The starting design is a 79-residue minibinder that sets two helices against a methylated-DNA–[protein]-cysteine S-methyltransferase from Chloroflexota. Everything here, structures and binding outcomes alike, is predicted by computer rather than measured.

Target: MTRDLYRIATTPIGWIGLIWSDAGLKRSTLPLSTYFQAVCDLKLDGKYDEAGENDPYFMNISGYLEDYVSGINPNRKPVLDIVGTDFQTAVWRVTASISYGTTQSYSWVAGRIGKPNSFRAVGQALKANPVPIFVPCHRVISSSKGLGGYVGTSAIDTKHKLLQLEGYI

Starting design: MRIEAIDADPDDAGPDAARFYRRQGADPDDPLAVKQALVFLNLKYGGRRRYRVISEDLPEPVEVTPEIIRQFARYFRRQ

The predicted pose of the binder on its target:
């Protein structure tokens, strides 16, 4: 059993830290302004080996991200290895179904998981999303058309940029 | 400035630091860049390796401690 791997992807929208196992992607960062910021955000703590640039899984993720940042809805989604409560998993699954370039409300997500009065808990589950972009929490917005926070002030700017990239704004 | 690992082959830290400077777009003679490289190395190796900094402006190598990292510019001025 090999150790989990990491690598920082360089993209036109910033540096994106990635951690994956044999089973799939475990964690990603939001796009960050510098390589150093992405390294710090991954919180490696000596637990992961750096993948080579020709690692097959990394090349697949890189291809996905290249399509995404080019305004192309990617055809091949990376396999995910994320863990959460049953509620979190339901929220992330419904969120993953929201089409590129579109948005849905927190209430819509709550309704789709069969818990229509849980929109605040949906927000908390989206804050806990381990793989932003890949589970597209930025596509969930408030019904009042506000962007809402999903990781504080800098995350609001990132949400705005991702929606712009997708042609929604 | 140059970073060496104390408890391993001195050249082990060199390639990692060089890759960091390239990816960061940073000047290896900039004290901020060297501080960031040291933080990177500690993150990569879980703080289990010890390092020293070598500079033509210093009479001897300086072993890196948490205090030195926190106040790196104070210990390694560019002037």
């Amino acid at each position: 059993m090999t150790r989990d791997l990491y690598r920082i992807a360089t993209t036109p929208i910033g540096w994106i830290g990635l951690i994956w196992s044999d089973a799939g992607l475990k964690r990603s960062t939001l796009p960050l302004s510098t390589y150093f910021q992405a390294v710090c955000d991954l919180k490696l703590d000596g637990k992961y080996d750096e993948a080579g640039e020709n690692d097959p899984y990394f090349m697949n993720i890189s291809g996905y991200l290249e399509d995404y940042v080019s305004g192309i809805n990617p055809n091949r989604k990376p396999v995910l290895d994320i863990v959460g409560t049953d509620f979190q998993t339901a929220v992330w699954r419904v969120t993953a179904s929201i089409s590129y370039g579109t948005t849905q409300s927190y209430s819509w997500v709550a309704g789709r998981i069969g818990k229509p009065n849980s929109f605040r808990a949906v927000g908390q589950a989206l804050k806990a999303n381990p793989v932003p972009i890949f589970v597209p929490c930025h596509r969930v917005i408030s019904s009042s058309k506000g962007l809402g926070g999903y990781v504080g002030t800098s995350a609001i700017d990132t949400k705005h940029k991702l929606l712009q990239l997708e042609g929604y704004i | 400035m140059r970073i060496e690992a104390i408890d391993a082959d001195p050249d082990d830290a060199g390639p990692d630091a060089a890759r960091f400077y390239r990816r960061q777009g940073a000047d290896p003679d900039d004290p901020l860049a060297v501080k960031q490289a040291l933080v990177f190395l500690n993150l990569k190796y879980g703080g289990r390796r010890r390092y020293r900094v070598i500079s033509e402006d210093l009479p001897e190598p300086v072993e890196v401690t948490p205090e030195i990292i926190r106040q790196f510019a104070r210990y390694f001025r560019r002037q």

The binder's first helix brings Phe20, Arg23 and Gln24 to the helical target residues Tyr35 and Phe36. Its second helix lies along target Phe36, Val39 and Cys40 and reaches the loop beyond. Each trial mutates the working design, the best binder so far.

## Trial 1: Positions 23 and 36

Binder Arg23 packs against and hydrogen-bonds to target Tyr35 and forms a salt bridge with Glu50, despite the like charge of target Arg7 nearby. Binder Gln36 rests on target Phe36. Does R23Y/Q36W help or harm predicted binding?

It harms it badly, leaving no reliable pose. Tyrosine cannot keep the salt bridge and tryptophan may be too bulky, but either could be responsible.

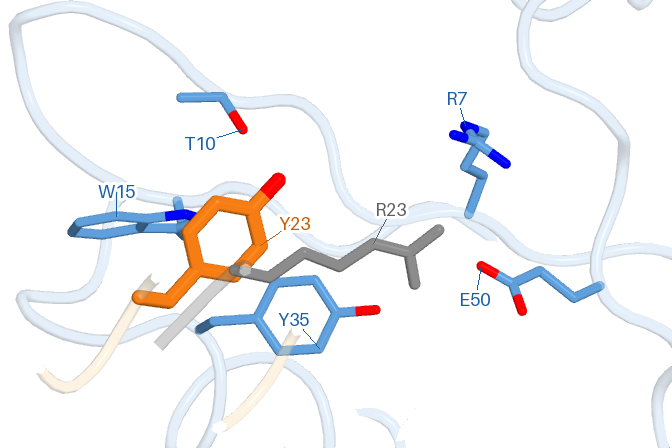
R23Y near target Arg7, Tyr35 and Glu50, with the old side chain gray, the new one orange and target residues blue. The close-ups each come from a single predicted structure, whose polar contacts are dashed; the text goes by what most predictions agree on, which may be fewer bonds.

## Trial 2: Position 39

Binder Val39, in the second helix, packs against target Phe36. Where does V39I land relative to the working design?

On par, in the prediction. Isoleucine touches the same ring, so its extra carbon seems to fit without adding much. Valine stays.

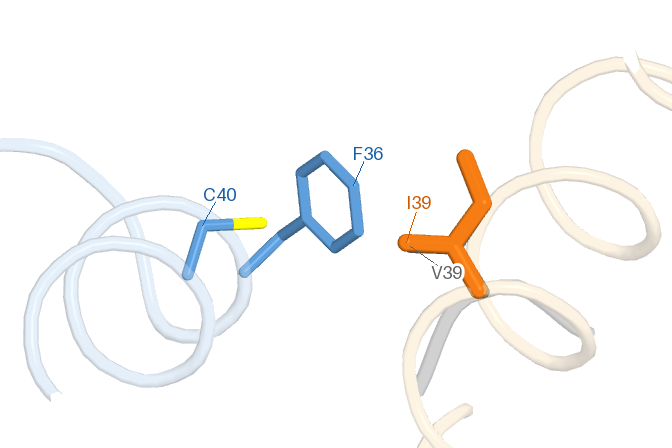
V39I beside target Phe36 and Cys40.

## Trial 3: Positions 39 and 54

Binder Val39 meets target Phe36, while binder Ile54 sits in a strand without lasting target contact. Does V39I/I54V show enhanced predicted affinity?

No, it is comparable. Ile39 again meets the ring and Val54 stays clear of the target. Neither conservative mutation is kept.

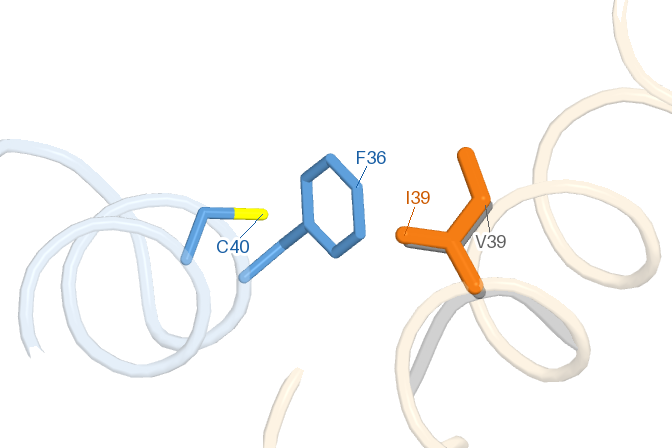
V39I with target Phe36 and Cys40.

## Trial 4: Positions 44 and 46

Binder Lys44, in the second helix, forms a salt bridge with target Glu50. The binder's loop residue Gly46 grazes target Asp45 and Gly46. Is K44M/G46S expected to help or harm binding?

To harm it severely; no dependable placement emerges. Methionine removes the charge and serine may crowd the loop, though their effects cannot be separated.

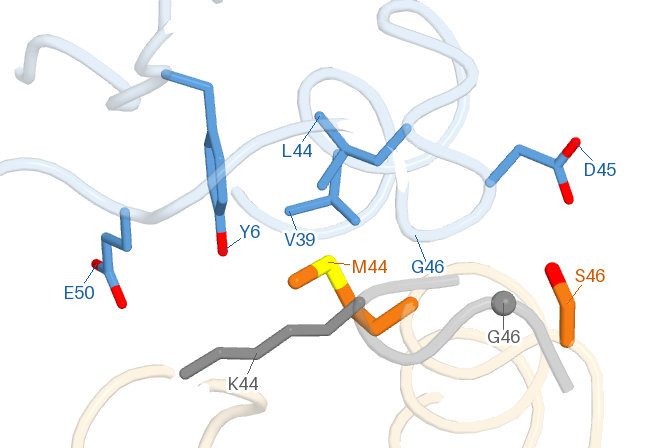
K44M/G46S overlaid on the earlier pose, near target Asp45, Gly46 and Glu50.

## Trial 5: Position 19

Binder Arg19, in the first helix, only brushes target Glu50. Where do the predictions put R19G against the working design?

Far below it, with the docking uncertain. So faint a contact hardly explains this. Glycine may loosen the helix, or arginine's charge may matter at a distance.

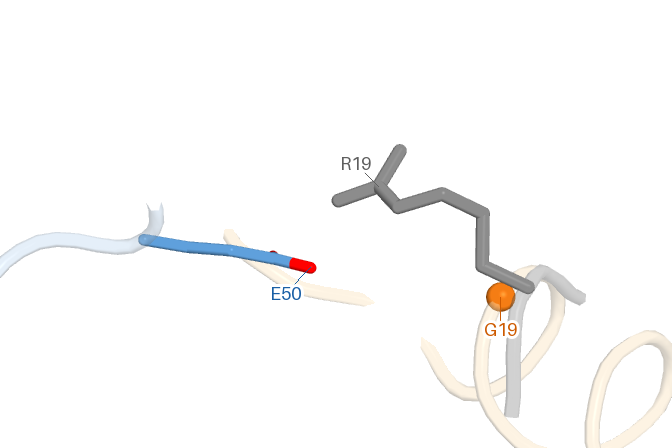
R19G overlaid on the earlier pose, with target Glu50.

## Trial 6: Position 46

Binder Gly46 lies just within reach of target Asp45 and Gly46. Does G46D strengthen modelled binding?

No, it is greatly diminished, and no convincing complex forms. Any side chain might crowd this spot or disfavor a backbone bend that glycine allows.

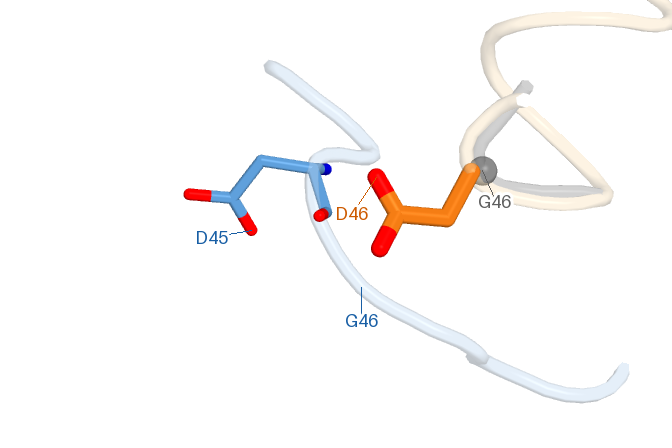
G46D beside target Asp45 and Gly46.

## Trial 7: Positions 36 and 43

Binder Gln36 leans on target Phe36. Binder Leu43 packs against target Val39 and Cys40, and its backbone hydrogen-bonds to that of target Asp45 and Gly46. Does Q36N/L43R help or harm in the model?

It does great harm, and the pose becomes unreliable. Arginine plausibly forces charge into a nonpolar patch, although the shorter asparagine may contribute.

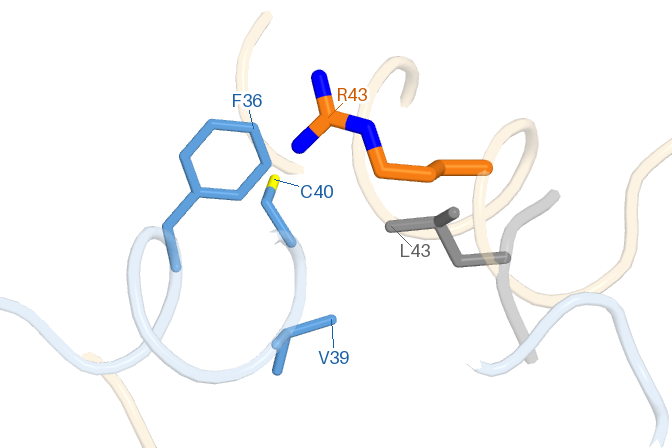
L43R overlaid on the earlier pose, near target Phe36, Val39 and Cys40.

## Trial 8: Positions 23 and 44

Binder Arg23 and Lys44 both pair with target Glu50, and Arg23 also holds target Tyr35. Where does R23Q/K44E land?

Far below the working design, without a trustworthy predicted pose. Neither replacement can form those salt bridges, and the new glutamate probably repels Glu50.

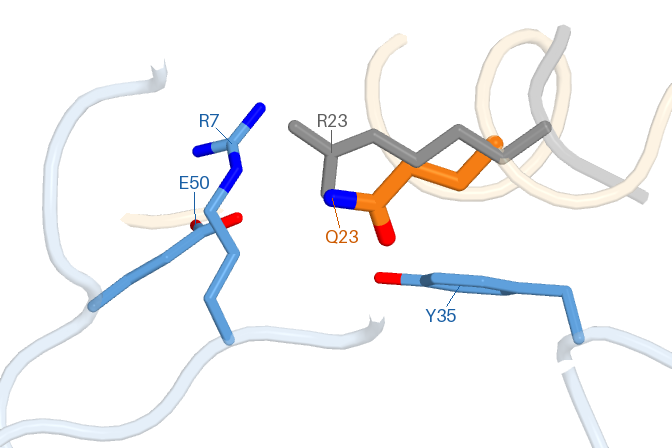
R23Q overlaid on the earlier pose, with target Arg7, Tyr35 and Glu50.

## Trial 9: Position 40

Binder Phe40, in the second helix, packs against target Val39. Does F40I enhance predicted affinity?

No, it falls steeply, and the binder finds no clear seat. Isoleucine is hydrophobic too, so the ring's reach and flat shape probably matter.

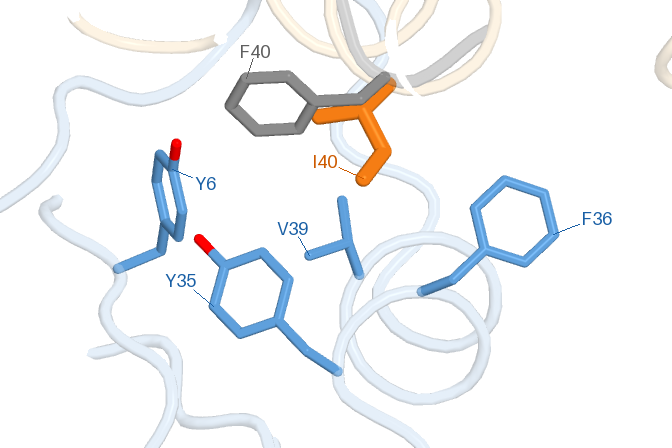
F40I among target Tyr6, Tyr35, Phe36 and Val39.

## Trial 10: Position 46 again

Binder Gly46 skims the target loop at Asp45 and Gly46. Would G46R help or harm predicted binding?

It harms it greatly, leaving the placement in doubt. Since both charges fare poorly here, limited room or backbone geometry is a likelier cause than electrostatics.

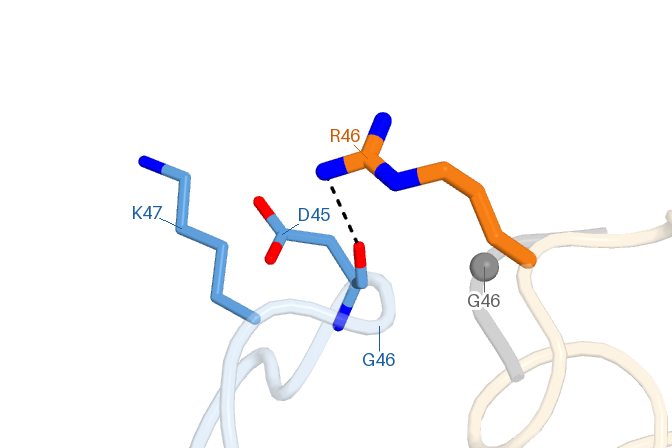
G46R near target Asp45, Gly46 and Lys47.

## Trial 11: Position 60

Binder Glu60 sits in a loop, with no persistent target contact. Where does E60D land in the predictions?

Above the working design, which it now replaces. Asp60 makes no lasting contact either, but Phe76, in the binder's third helix, now packs against target Phe36. The shorter side chain may subtly shift the fold, though the contacts do not show how.

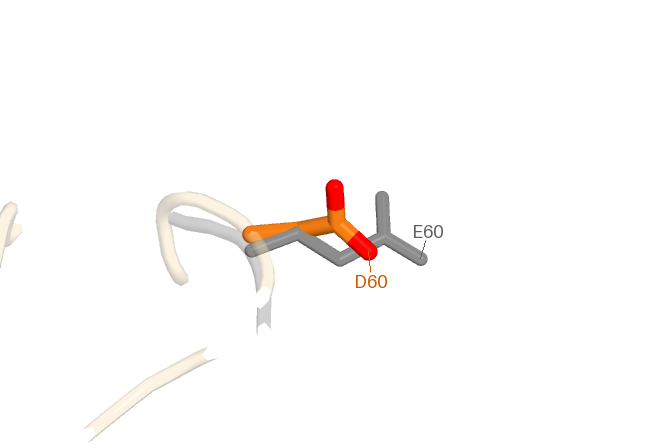
E60D, with no target residue close enough to draw.

## Trial 12: Positions 40 and 44

Binder Phe40 rests on target Val39, and binder Lys44 pairs with target Glu50. Does F40L/K44M show enhanced computed affinity?

No, it is sharply diminished, with no credible pose. Losing the ring and losing the charge both echo earlier trials, and either might suffice.

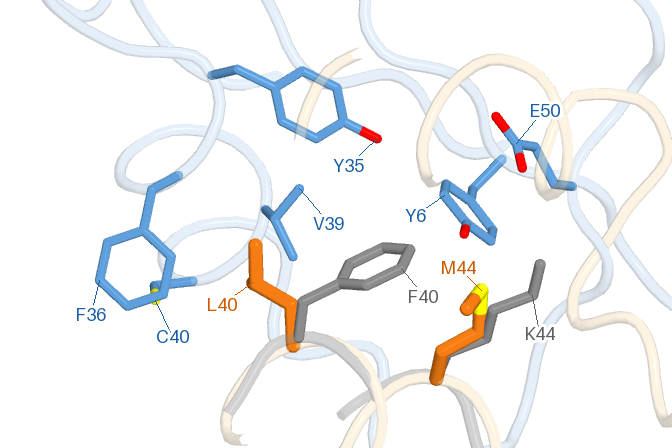
F40L/K44M overlaid on the earlier pose, near target Tyr35, Phe36, Val39 and Glu50.

## Trial 13: Positions 35 and 78

Binder Lys35, in the second helix, and Arg78, in the third, make no regular contact with the target. Does K35A/R78E help or harm predicted binding?

It helps, and both mutations join E60D in the working design. Neither new residue engages the target, so contacts do not explain the gain. Alanine may steady its helix, or the lower net charge may help; neither mutation is tested alone.

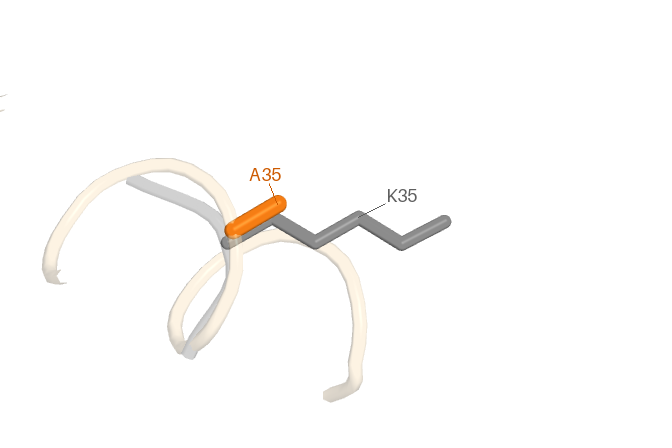
K35A, with no target residue near enough to show.

## Trial 14: Positions 20 and 24

Binder Phe20 packs against target Tyr35 and Phe36. Binder Gln24 hydrogen-bonds to their backbone and also touches Phe36. Where does F20W/Q24Y land against the working design?

Far below it, with no secure pose predicted. The larger rings may overfill the site, and tyrosine is unlikely to reproduce glutamine's hydrogen bonding.

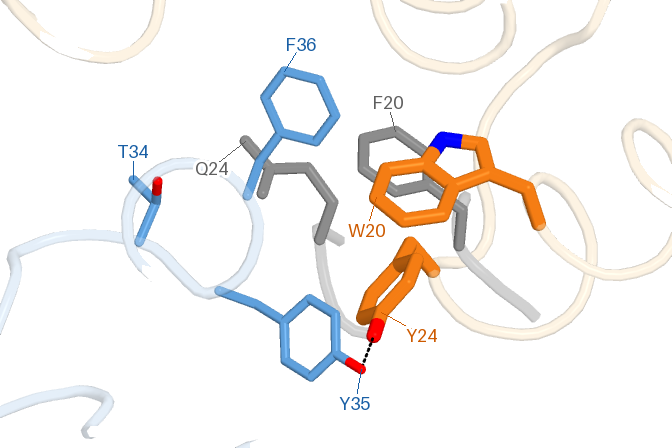
F20W/Q24Y beside target Thr34, Tyr35 and Phe36.

## Trial 15: Positions 20 and 23

Binder Phe20 covers target Tyr35 and Phe36, while binder Arg23 links target Tyr35 and Glu50. Does F20A/R23Y enhance predicted affinity?

No, it drops greatly, and the arrangement is uncertain. Alanine gives up aromatic packing and tyrosine gives up a salt bridge, so both probably cost something.

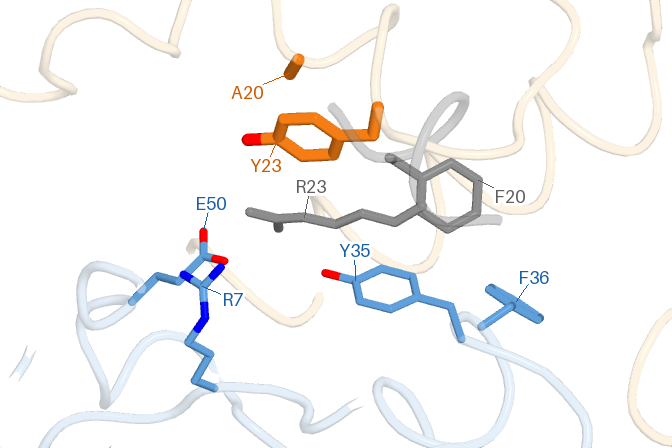
F20A/R23Y overlaid on the earlier pose, with target Arg7, Tyr35, Phe36 and Glu50.

## What this target asks of a binder

The best design carries K35A/E60D/R78E. Its modelled interface is confident, and it is predicted to bind far better than the start.

Final design: MRIEAIDADPDDAGPDAARFYRRQGADPDDPLAVAQALVFLNLKYGGRRRYRVISEDLPDPVEVTPEIIRQFARYFREQ

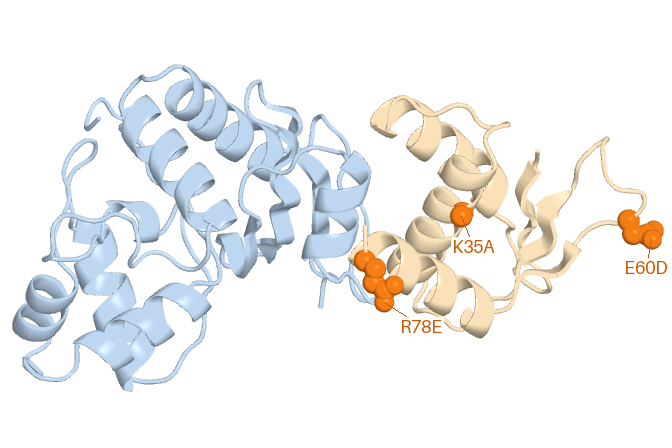
The final complex, with the target pale blue, the binder pale orange and the mutated side chains as orange spheres.

The predictions favor close packing around target Tyr35 and Phe36, supplied by binder Phe20, Gln36, Phe76 and valine or isoleucine at 39, with Gln24 hydrogen-bonding to the target backbone. They favor aromatic Phe40 against target Val39, nonpolar Leu43 against target Val39 and Cys40, and positive Arg23 and Lys44 facing target Glu50. Much of this rests on contacts and paired mutations, so individual contributions remain uncertain.

Single mutations argue most directly against isoleucine at binder position 40, glycine at 19, and a charged side chain in place of the binder's Gly46. Paired ones also discourage larger rings at the aromatic patch and losing the salt bridges. The predicted gains come from preserving this binding face while adjusting residues outside it.